The starting design is a nanobody of 117 residues directed at a bacterial DUF4176 domain-containing protein. It has no reliably predicted way of sitting on this target, so no contacts can be assigned to it.

Target: MKFLAIGSIVKLKKGEHLLMITSRLPLYNNEGNIGYFEYLACLYPEGFSEKESFFFNHDDIEEILFEGFESSQENDFQKHIEEVLPSIKYPRLTIL

Starting design: QVQLQESGGGLVQPGGSLRLSCAASGSISSINVMGWYRQAPGKQRELVAAIFDDGSTIYADSVKGRFTISRDNAKNTVYLQMNSLKPEDTAVYYCTALSFILNQLYWGQGTQVTVSS

Predicted complex (target, then binder):
């Protein structure tokens, strides 16, 4: 799976808002059960808000409107997480 | 912020052994994966081995059975024991640390390993 870069703008299948990706592989504590989502995002164009953040996975995305900048550091990060993700101890969580 | 310092590289004959060390400092409680990449002249950088915070490990096929990654939690140090070294193992070896919560991949400056007669 190729991860989207920081700054990518997406629309979710079950959502009405545009979102901007701010994190990959965020951990989430689901009532004591720690797992991960593939993405964390904020509202676009509103930007970061402590009150509104969105956790989701790649297959929750309906449309990719913009792909963020892929520096060499971003490419290195994406390659590394792709190589280690199959061995991650945390379960992947899903949205309802 | 995480700083990584590698040590243990050098010149060794084929069939010999080396042990690389990587000491982590800074915000080390957030690190989930530590590991080693290597880059030989004219080649792309490749994953050699990684160890997760639960102790599970992964290895590149080219080093399985010869290299062992381990972690000393008390010293915040990861080790790469390299046995049965071959000229093909000649490379700069980079320590890495991955933090899921910081969404960051940290790199050391690298240590040279040369396997030659």

All structures and effects described here are computed, with the interface judged from models and nothing measured. Numbering runs sequentially along each chain, without an antibody scheme. Each step mutates the parent, meaning the best design so far, and every mutation is in the binder.

## Step 1: Positions 52, 54 and 96

Phe52Asn and Asp54Gln in CDR2 accompany Thr96Tyr in CDR3, none of the old residues having a known partner. Owing to these mutations, the complex is predicted to weaken. The variant also lacks a dependable pose, so contacts offer no explanation. The starting design remains the parent.

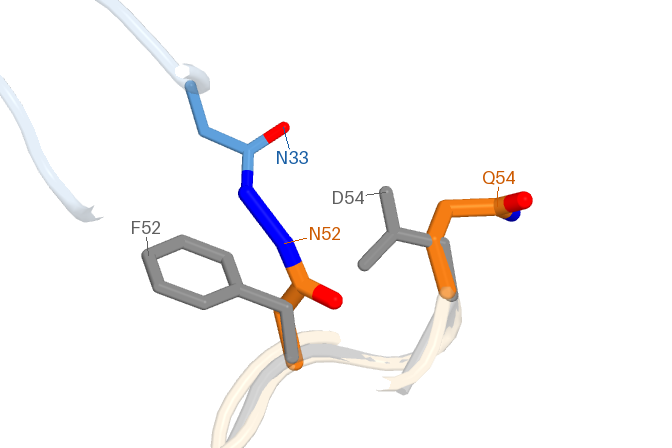
Phe52Asn and Asp54Gln near target Asn33, with the old binder laid onto the new pose, old side chains gray, new ones orange and target residues blue. Dashes in these pictures mark polar contacts in a single prediction; the text follows the consensus of the predictions, so the two can differ.

## Step 2: Position 100

Phe100Leu replaces a CDR3 aromatic ring, whose contacts are unknown, with a smaller, branched side chain. Given this mutation, the variant is expected to surpass the parent in binding the target. A credible pose appears, with Leu100 against the target's Leu25 and Leu27. Leucine probably fits this hydrophobic patch better than a rigid ring does. The mutation is carried forward.

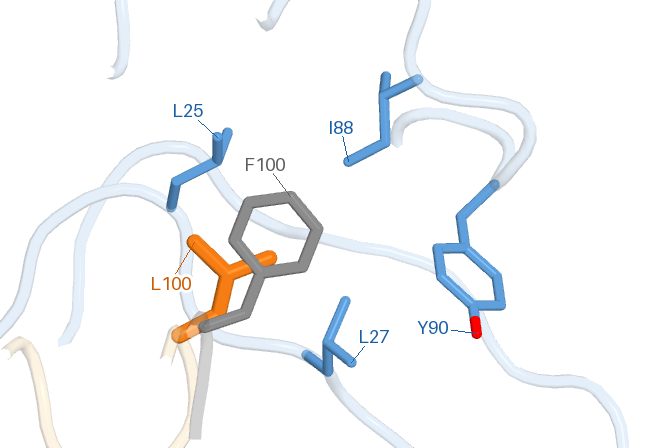
Phe100Leu with target Leu25, Leu27, Ile88 and Tyr90.

## Step 3: Position 96

Thr96Phe enlarges a CDR3 residue that only grazes the target's His80. Once it is introduced, the predicted interaction weakens sharply, and the pose becomes uncertain. There may be too little room for a ring, either beside the target's helix or within the nanobody itself. Thr96 stays.

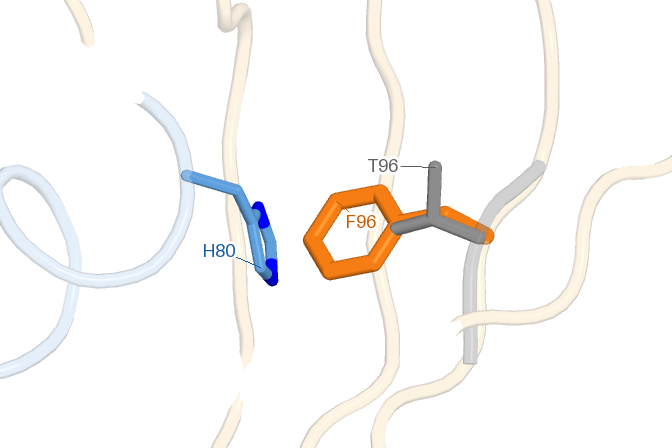
Thr96Phe with target His80.

## Step 4: Positions 56, 98 and 105

Ser56Lys, Leu98Phe and Leu105Glu come together. Ser56 brushes the target's Ser87, while both CDR3 leucines rest against the target's Phe77 and His80, with Leu98 also reaching Ile81. Owing to these mutations, the modelled complex weakens greatly and loses its defined pose. Extra bulk or charge against a largely nonpolar helix face could be responsible, but the effects cannot be separated. The parent stands.

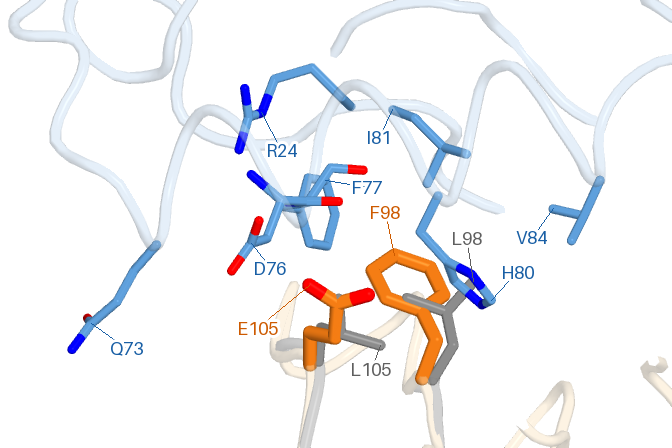
Leu98Phe and Leu105Glu laid onto the earlier pose, with target Phe77, His80 and Ile81.

## Step 5: Positions 32, 103 and 104

Asn32Ile in CDR1 joins Asn103Ser and Gln104Glu in CDR3. Asn32 and Gln104 lightly touch the target's Leu27 and Phe77, respectively. Asn103 lies against the target's Ser23 and Phe77 and hydrogen bonds to its Arg24 backbone.

Given these mutations, the variant is expected to fall short of the parent. Ile32 meets the target's Ile88, Glu104 still grazes Phe77, and binder Asp53 gains a hydrogen bond to target Tyr90. Ser103 keeps the backbone bond and lies against Ser23 and Arg24 but loses Phe77, while binder Ile58 leaves target Val84. The lost nonpolar contacts may outweigh the gains, and nothing is kept.

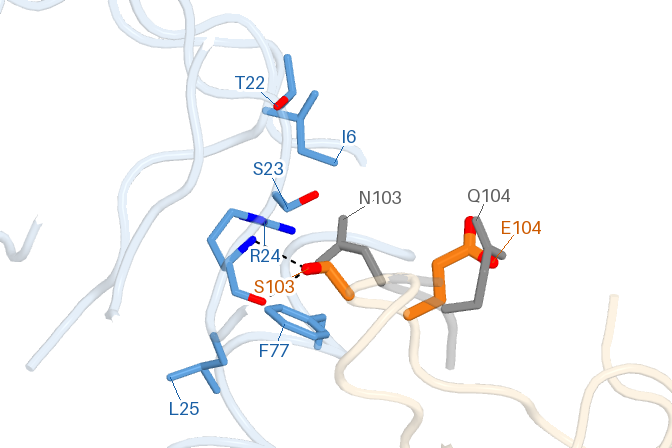
Asn103Ser and Gln104Glu with target Ser23, Arg24 and Phe77.

## Step 6: Position 100

Leu100Ala trims the side chain lying against the target's Leu25 and Leu27 to a methyl group. Once it is introduced, the computed interaction weakens markedly, and no reliable pose remains. Since leucine outperforms both phenylalanine and alanine, this patch seems to need enough hydrophobic bulk in a suitable shape. Leu100 is retained.

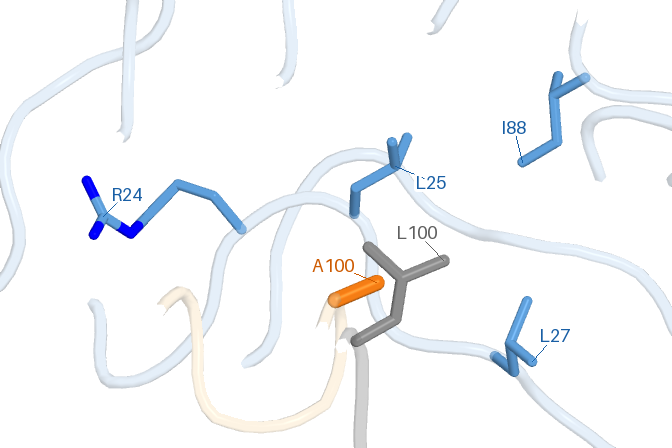
Leu100Ala laid onto the earlier pose, with target Leu25 and Leu27.

## Step 7: Position 54

Asp54Asn removes the charge from a CDR2 residue resting against the target's Lys89, with little change in shape. Owing to this mutation, the complex is predicted to weaken. Asn54 makes only glancing contact with the lysine, suggesting that the negative charge helps hold the two together. Asp54 stays.

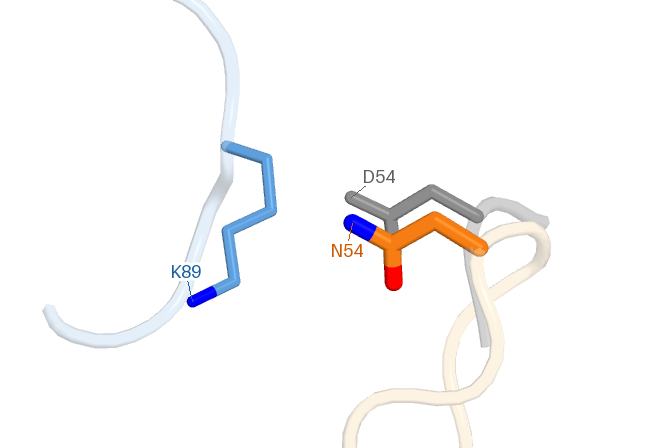
Asp54Asn with target Lys89.

## Step 8: Positions 52, 104 and 105

Phe52Asn is combined with Gln104Ile and Leu105Phe. Phe52 contacts the target's Val84 and Ser87, Gln104 skims its Phe77, and Leu105 covers its Phe77 and His80. Given these mutations, the variant is expected to fall far short of the parent, and it cannot be placed with confidence. Lost hydrophobic surface at 52 or crowding at 105 could contribute, though neither is isolated. All three are dropped.

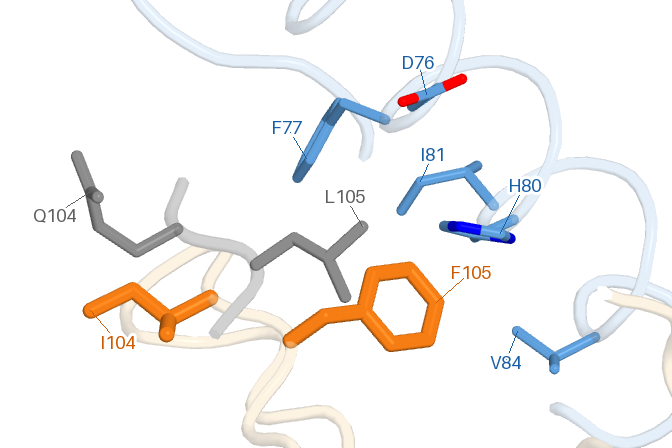
Leu105Phe and Gln104Ile with target Asp76, Phe77 and His80.

## Step 9: Position 105

Leu105Tyr puts a large aromatic residue where leucine meets the target's Phe77 and His80. Once it is introduced, the predicted interaction weakens severely, leaving no settled pose. Aromatic neighbours do not guarantee useful stacking, and the space here probably suits a compact aliphatic side chain. Leu105 remains.

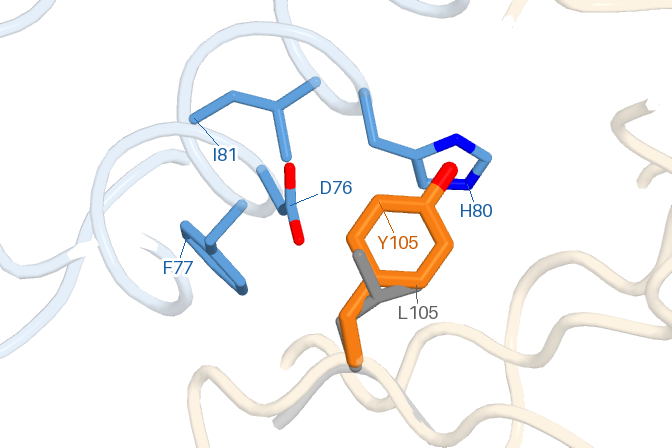
Leu105Tyr laid onto the earlier pose, with target Phe77 and His80.

## Step 10: Position 98

Leu98Met swaps in a similarly sized, unbranched side chain at the contact with the target's Phe77, His80 and Ile81. Owing to this mutation, the modelled complex weakens greatly, and its arrangement is no longer clear. Hydrophobicity alone appears insufficient, as methionine is more flexible and may not reproduce leucine's branched fit. Leu98 is kept.

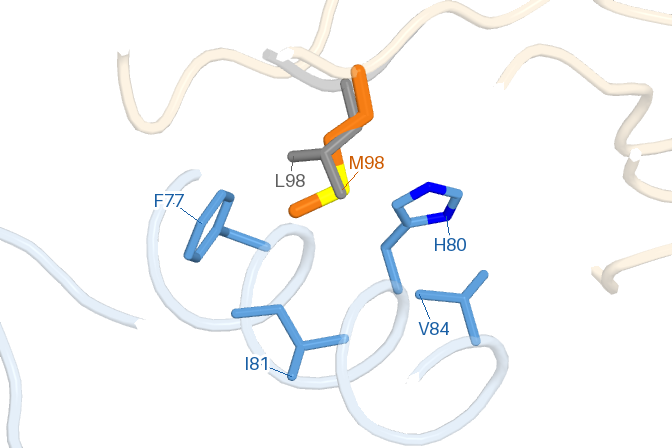
Leu98Met with target Phe77, His80, Ile81 and Val84.

## Step 11: Positions 52, 54 and 96

Phe52Lys, Asp54Gly and Thr96Leu alter residues that meet the target at Val84 and Ser87, at Lys89 and, faintly, at His80, respectively. Given these mutations, the variant is expected to bind far less well than the parent. No trustworthy pose emerges. CDR2 becomes more positive near the target's lysine, a plausible penalty, although added bulk at 96 may matter too. The parent is unchanged.

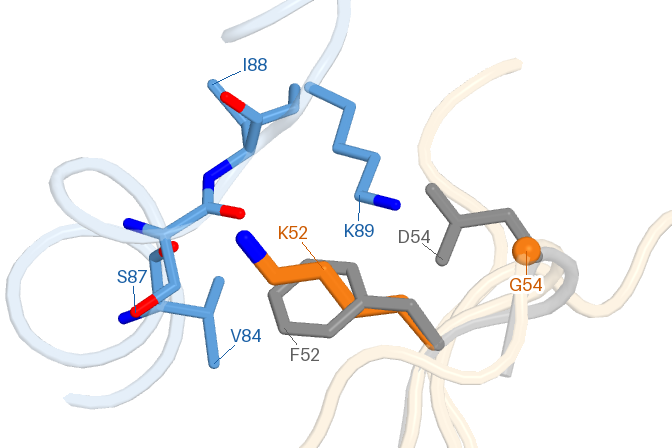
Phe52Lys and Asp54Gly laid onto the earlier pose, with target Val84, Ser87, Ile88 and Lys89.

## Step 12: Positions 54, 100 and 105

Asp54Glu lengthens the residue beside the target's Lys89. Leu100Tyr changes the contact with its Leu25 and Leu27, and Leu105Pro the contact with its Phe77 and His80. Once these are introduced, the computed interaction weakens drastically and the pose is unresolved. Tyrosine restores a ring at 100, and proline may distort CDR3, but no single cause is established. None is adopted.

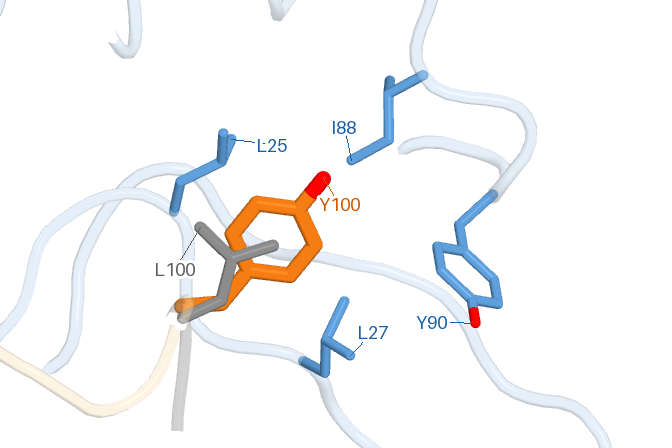
Leu100Tyr laid onto the earlier pose, with target Leu25, Leu27, Ile88 and Tyr90.

## Step 13: Position 103

Asn103Arg replaces the amide that sits against the target's Ser23 and Phe77 and bonds to its Arg24 backbone. Owing to this mutation, the complex is predicted to weaken sharply, with no dependable pose. Arginine may be too large for the site, and it brings positive charge near the target's own arginine. The parent keeps Asn103.

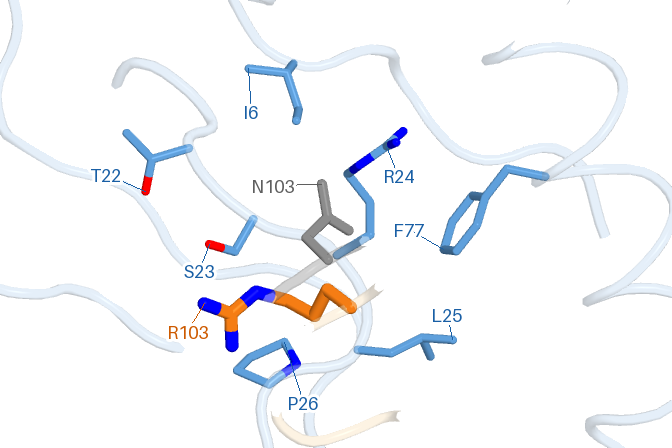
Asn103Arg with target Ser23, Arg24 and Phe77.

## Step 14: Position 56

Ser56Asn extends a CDR2 residue that just brushes the target's Ser87. Given this mutation, the variant is expected to bind better than the parent. Asn56 forms a hydrogen bond to the backbone of Ser87, at the end of the target's helix. The longer amide apparently reaches a partner that serine cannot. This variant becomes the parent.

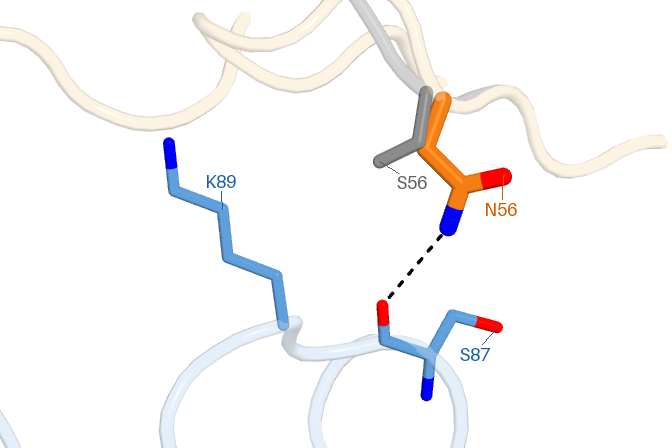
Ser56Asn with target Ser87 and Lys89.

## Step 15: Positions 58, 101 and 105

Ile58Leu in CDR2 accompanies Ile101Val and Leu105Ser in CDR3. Ile58 rests against the target's Val84, Ile101 grazes its Leu27, and Leu105 covers its Phe77 and His80. Once these mutations are introduced, the predicted interaction weakens greatly.

Leu58 only skims the target's Glu83 and Ser87, Val101 has no lasting contact, and Ser105 hydrogen bonds to target His80. Elsewhere, binder Val33 and Tyr37 gain contact with target Val84 and Glu83, respectively, and Asn103 adds a hydrogen bond to target Arg24. However, Tyr37 loses its bond to His80, and binder Trp107 leaves target Asp76. The new polar contacts seemingly cannot replace the lost hydrophobic packing, and the variant is discarded.

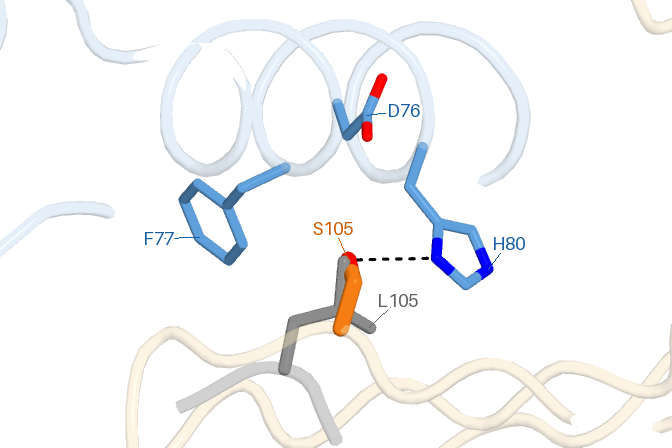
Leu105Ser with target Asp76, Phe77 and His80.

## Step 16: Position 104

Gln104Phe places a ring at a position that lightly touches the target's Phe77. With this mutation, the complex is predicted to stay about as strong as before. Phe104 likewise only grazes Phe77, although binder Leu105 gains contact with target Asp76. The ring probably buries too little surface to matter here, and the parent stands.

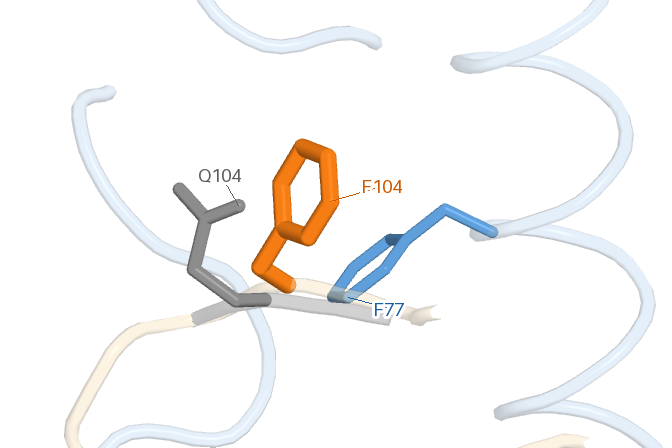
Gln104Phe with target Phe77.

## Step 17: Positions 54, 56 and 105

Asp54Arg reverses the charge beside the target's Lys89, Asn56Gly removes the side chain bonded to its Ser87 backbone, and Leu105Glu puts an acid against its Phe77 and His80. Given these mutations, the variant is expected to fall far below the parent in binding. It has no convincing pose. Each change disturbs a contact that earlier steps suggest is useful, but their shares are unknown. None is retained.

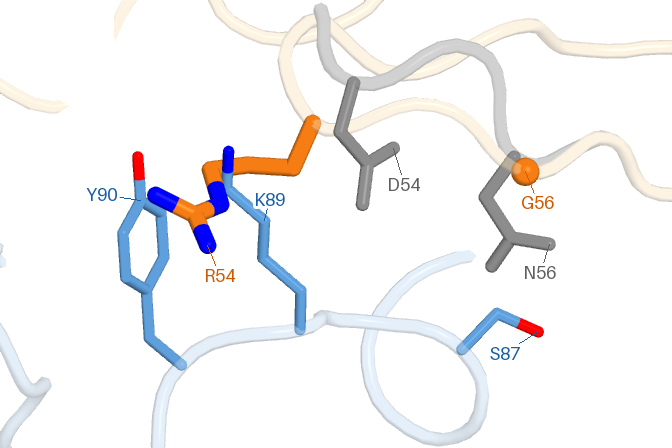
Asp54Arg and Asn56Gly laid onto the earlier pose, with target Ser87, Lys89 and Tyr90.

## Step 18: Positions 52, 103 and 104

Phe52Leu, Asn103Gln and Gln104Phe are made together. Phe52 now contacts the target's Val84, Ser87 and Ile88. Asn103 meets the target's Ser23, Phe77 and Arg24 backbone, and Gln104 brushes Phe77. Once these mutations are introduced, the predicted interaction strengthens greatly.

Gln103 preserves the asparagine's contacts, lies against Arg24 and makes a further hydrogen bond to it. Leu52 keeps only Ile88, and Phe104 settles against the target's Gln73. Binder Leu105 gains target Asp76 but leaves Phe77, binder Leu100 loses target Leu27, and the salt bridge from binder Asp53 to target Lys89 disappears.

Glutamine's longer reach is a plausible source of the gain. Gln104Phe alone made little difference, but the other mutations are not tested singly, so the credit belongs to the combination. All three are carried forward.

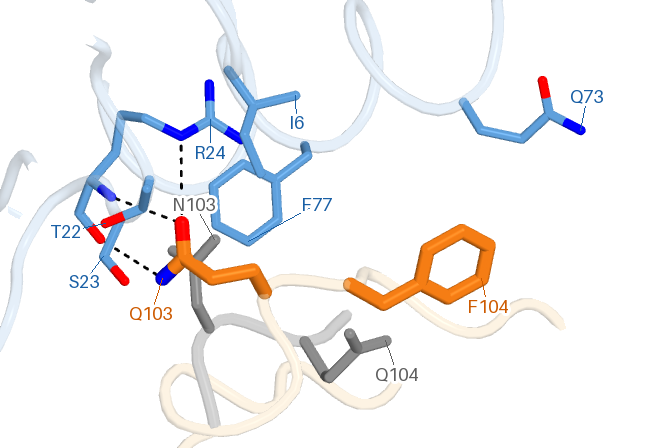
Asn103Gln and Gln104Phe with target Ser23, Arg24, Gln73 and Phe77.

## Step 19: Positions 54, 96 and 104

Asp54Tyr, Thr96Val and Phe104Leu change residues that meet the target's Lys89, His80 (only slightly) and Gln73, respectively. Owing to these mutations, the modelled complex weakens severely and its pose becomes indeterminate. Losing the charge at 54 would fit step 7, although the other mutations may contribute. The parent is retained.

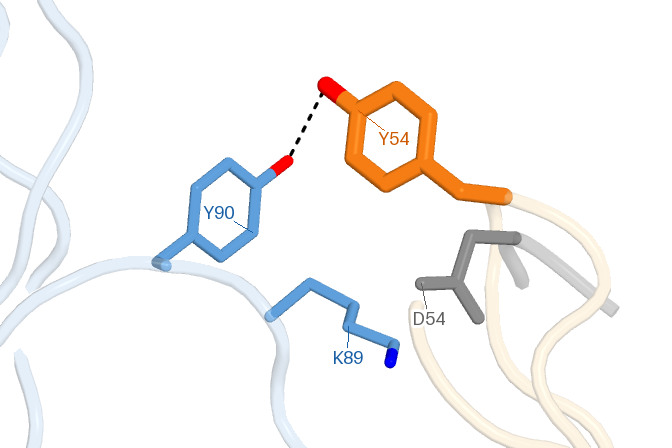
Asp54Tyr with target Lys89 and Tyr90.

## The resulting design

The best design is the one from step 18, carrying Phe52Leu, Ser56Asn, Phe100Leu, Asn103Gln and Gln104Phe. It is predicted to bind far better than the starting design, with a confidently modelled interface.

Final design: QVQLQESGGGLVQPGGSLRLSCAASGSISSINVMGWYRQAPGKQRELVAAILDDGNTIYADSVKGRFTISRDNAKNTVYLQMNSLKPEDTAVYYCTALSLILQFLYWGQGTQVTVSS

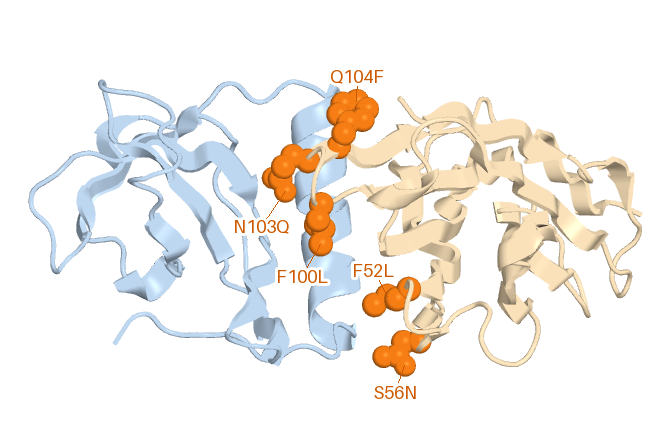
The whole final complex, with the target pale blue, the binder pale orange and side chains that differ from the start as orange spheres.

The predictions favor a binder that covers the target's helical face from Gln73 to Ser87 with well-fitted hydrophobic side chains. Binder Leu98 meets Phe77, His80 and Ile81, binder Leu105 meets Asp76 and His80, and binder Val33 and Ile58 cover Val84. On the neighbouring loops, binder Leu100 contacts Leu25 and binder Leu52 contacts Ile88. The framework contributes too: Tyr37 hydrogen bonds to target His80 and Glu83, Leu47 lies against Glu83, and Arg45 forms a salt bridge with target Asp76, which Trp107 also touches.

Around this core, the models favor neutral amides that reach the target's backbone, with Gln103 at Arg24 and Asn56 at Ser87, and a negative Asp54 beside target Lys89. Binder position 104 appears more tolerant, accepting glutamine or phenylalanine.

The predictions argue against replacing the binder's leucines at 98, 100 and 105, whether with methionine at 98, alanine or a ring at 100, or tyrosine at 105. They also disfavor a ring in place of Thr96, arginine at 103 and loss of the charge at 54.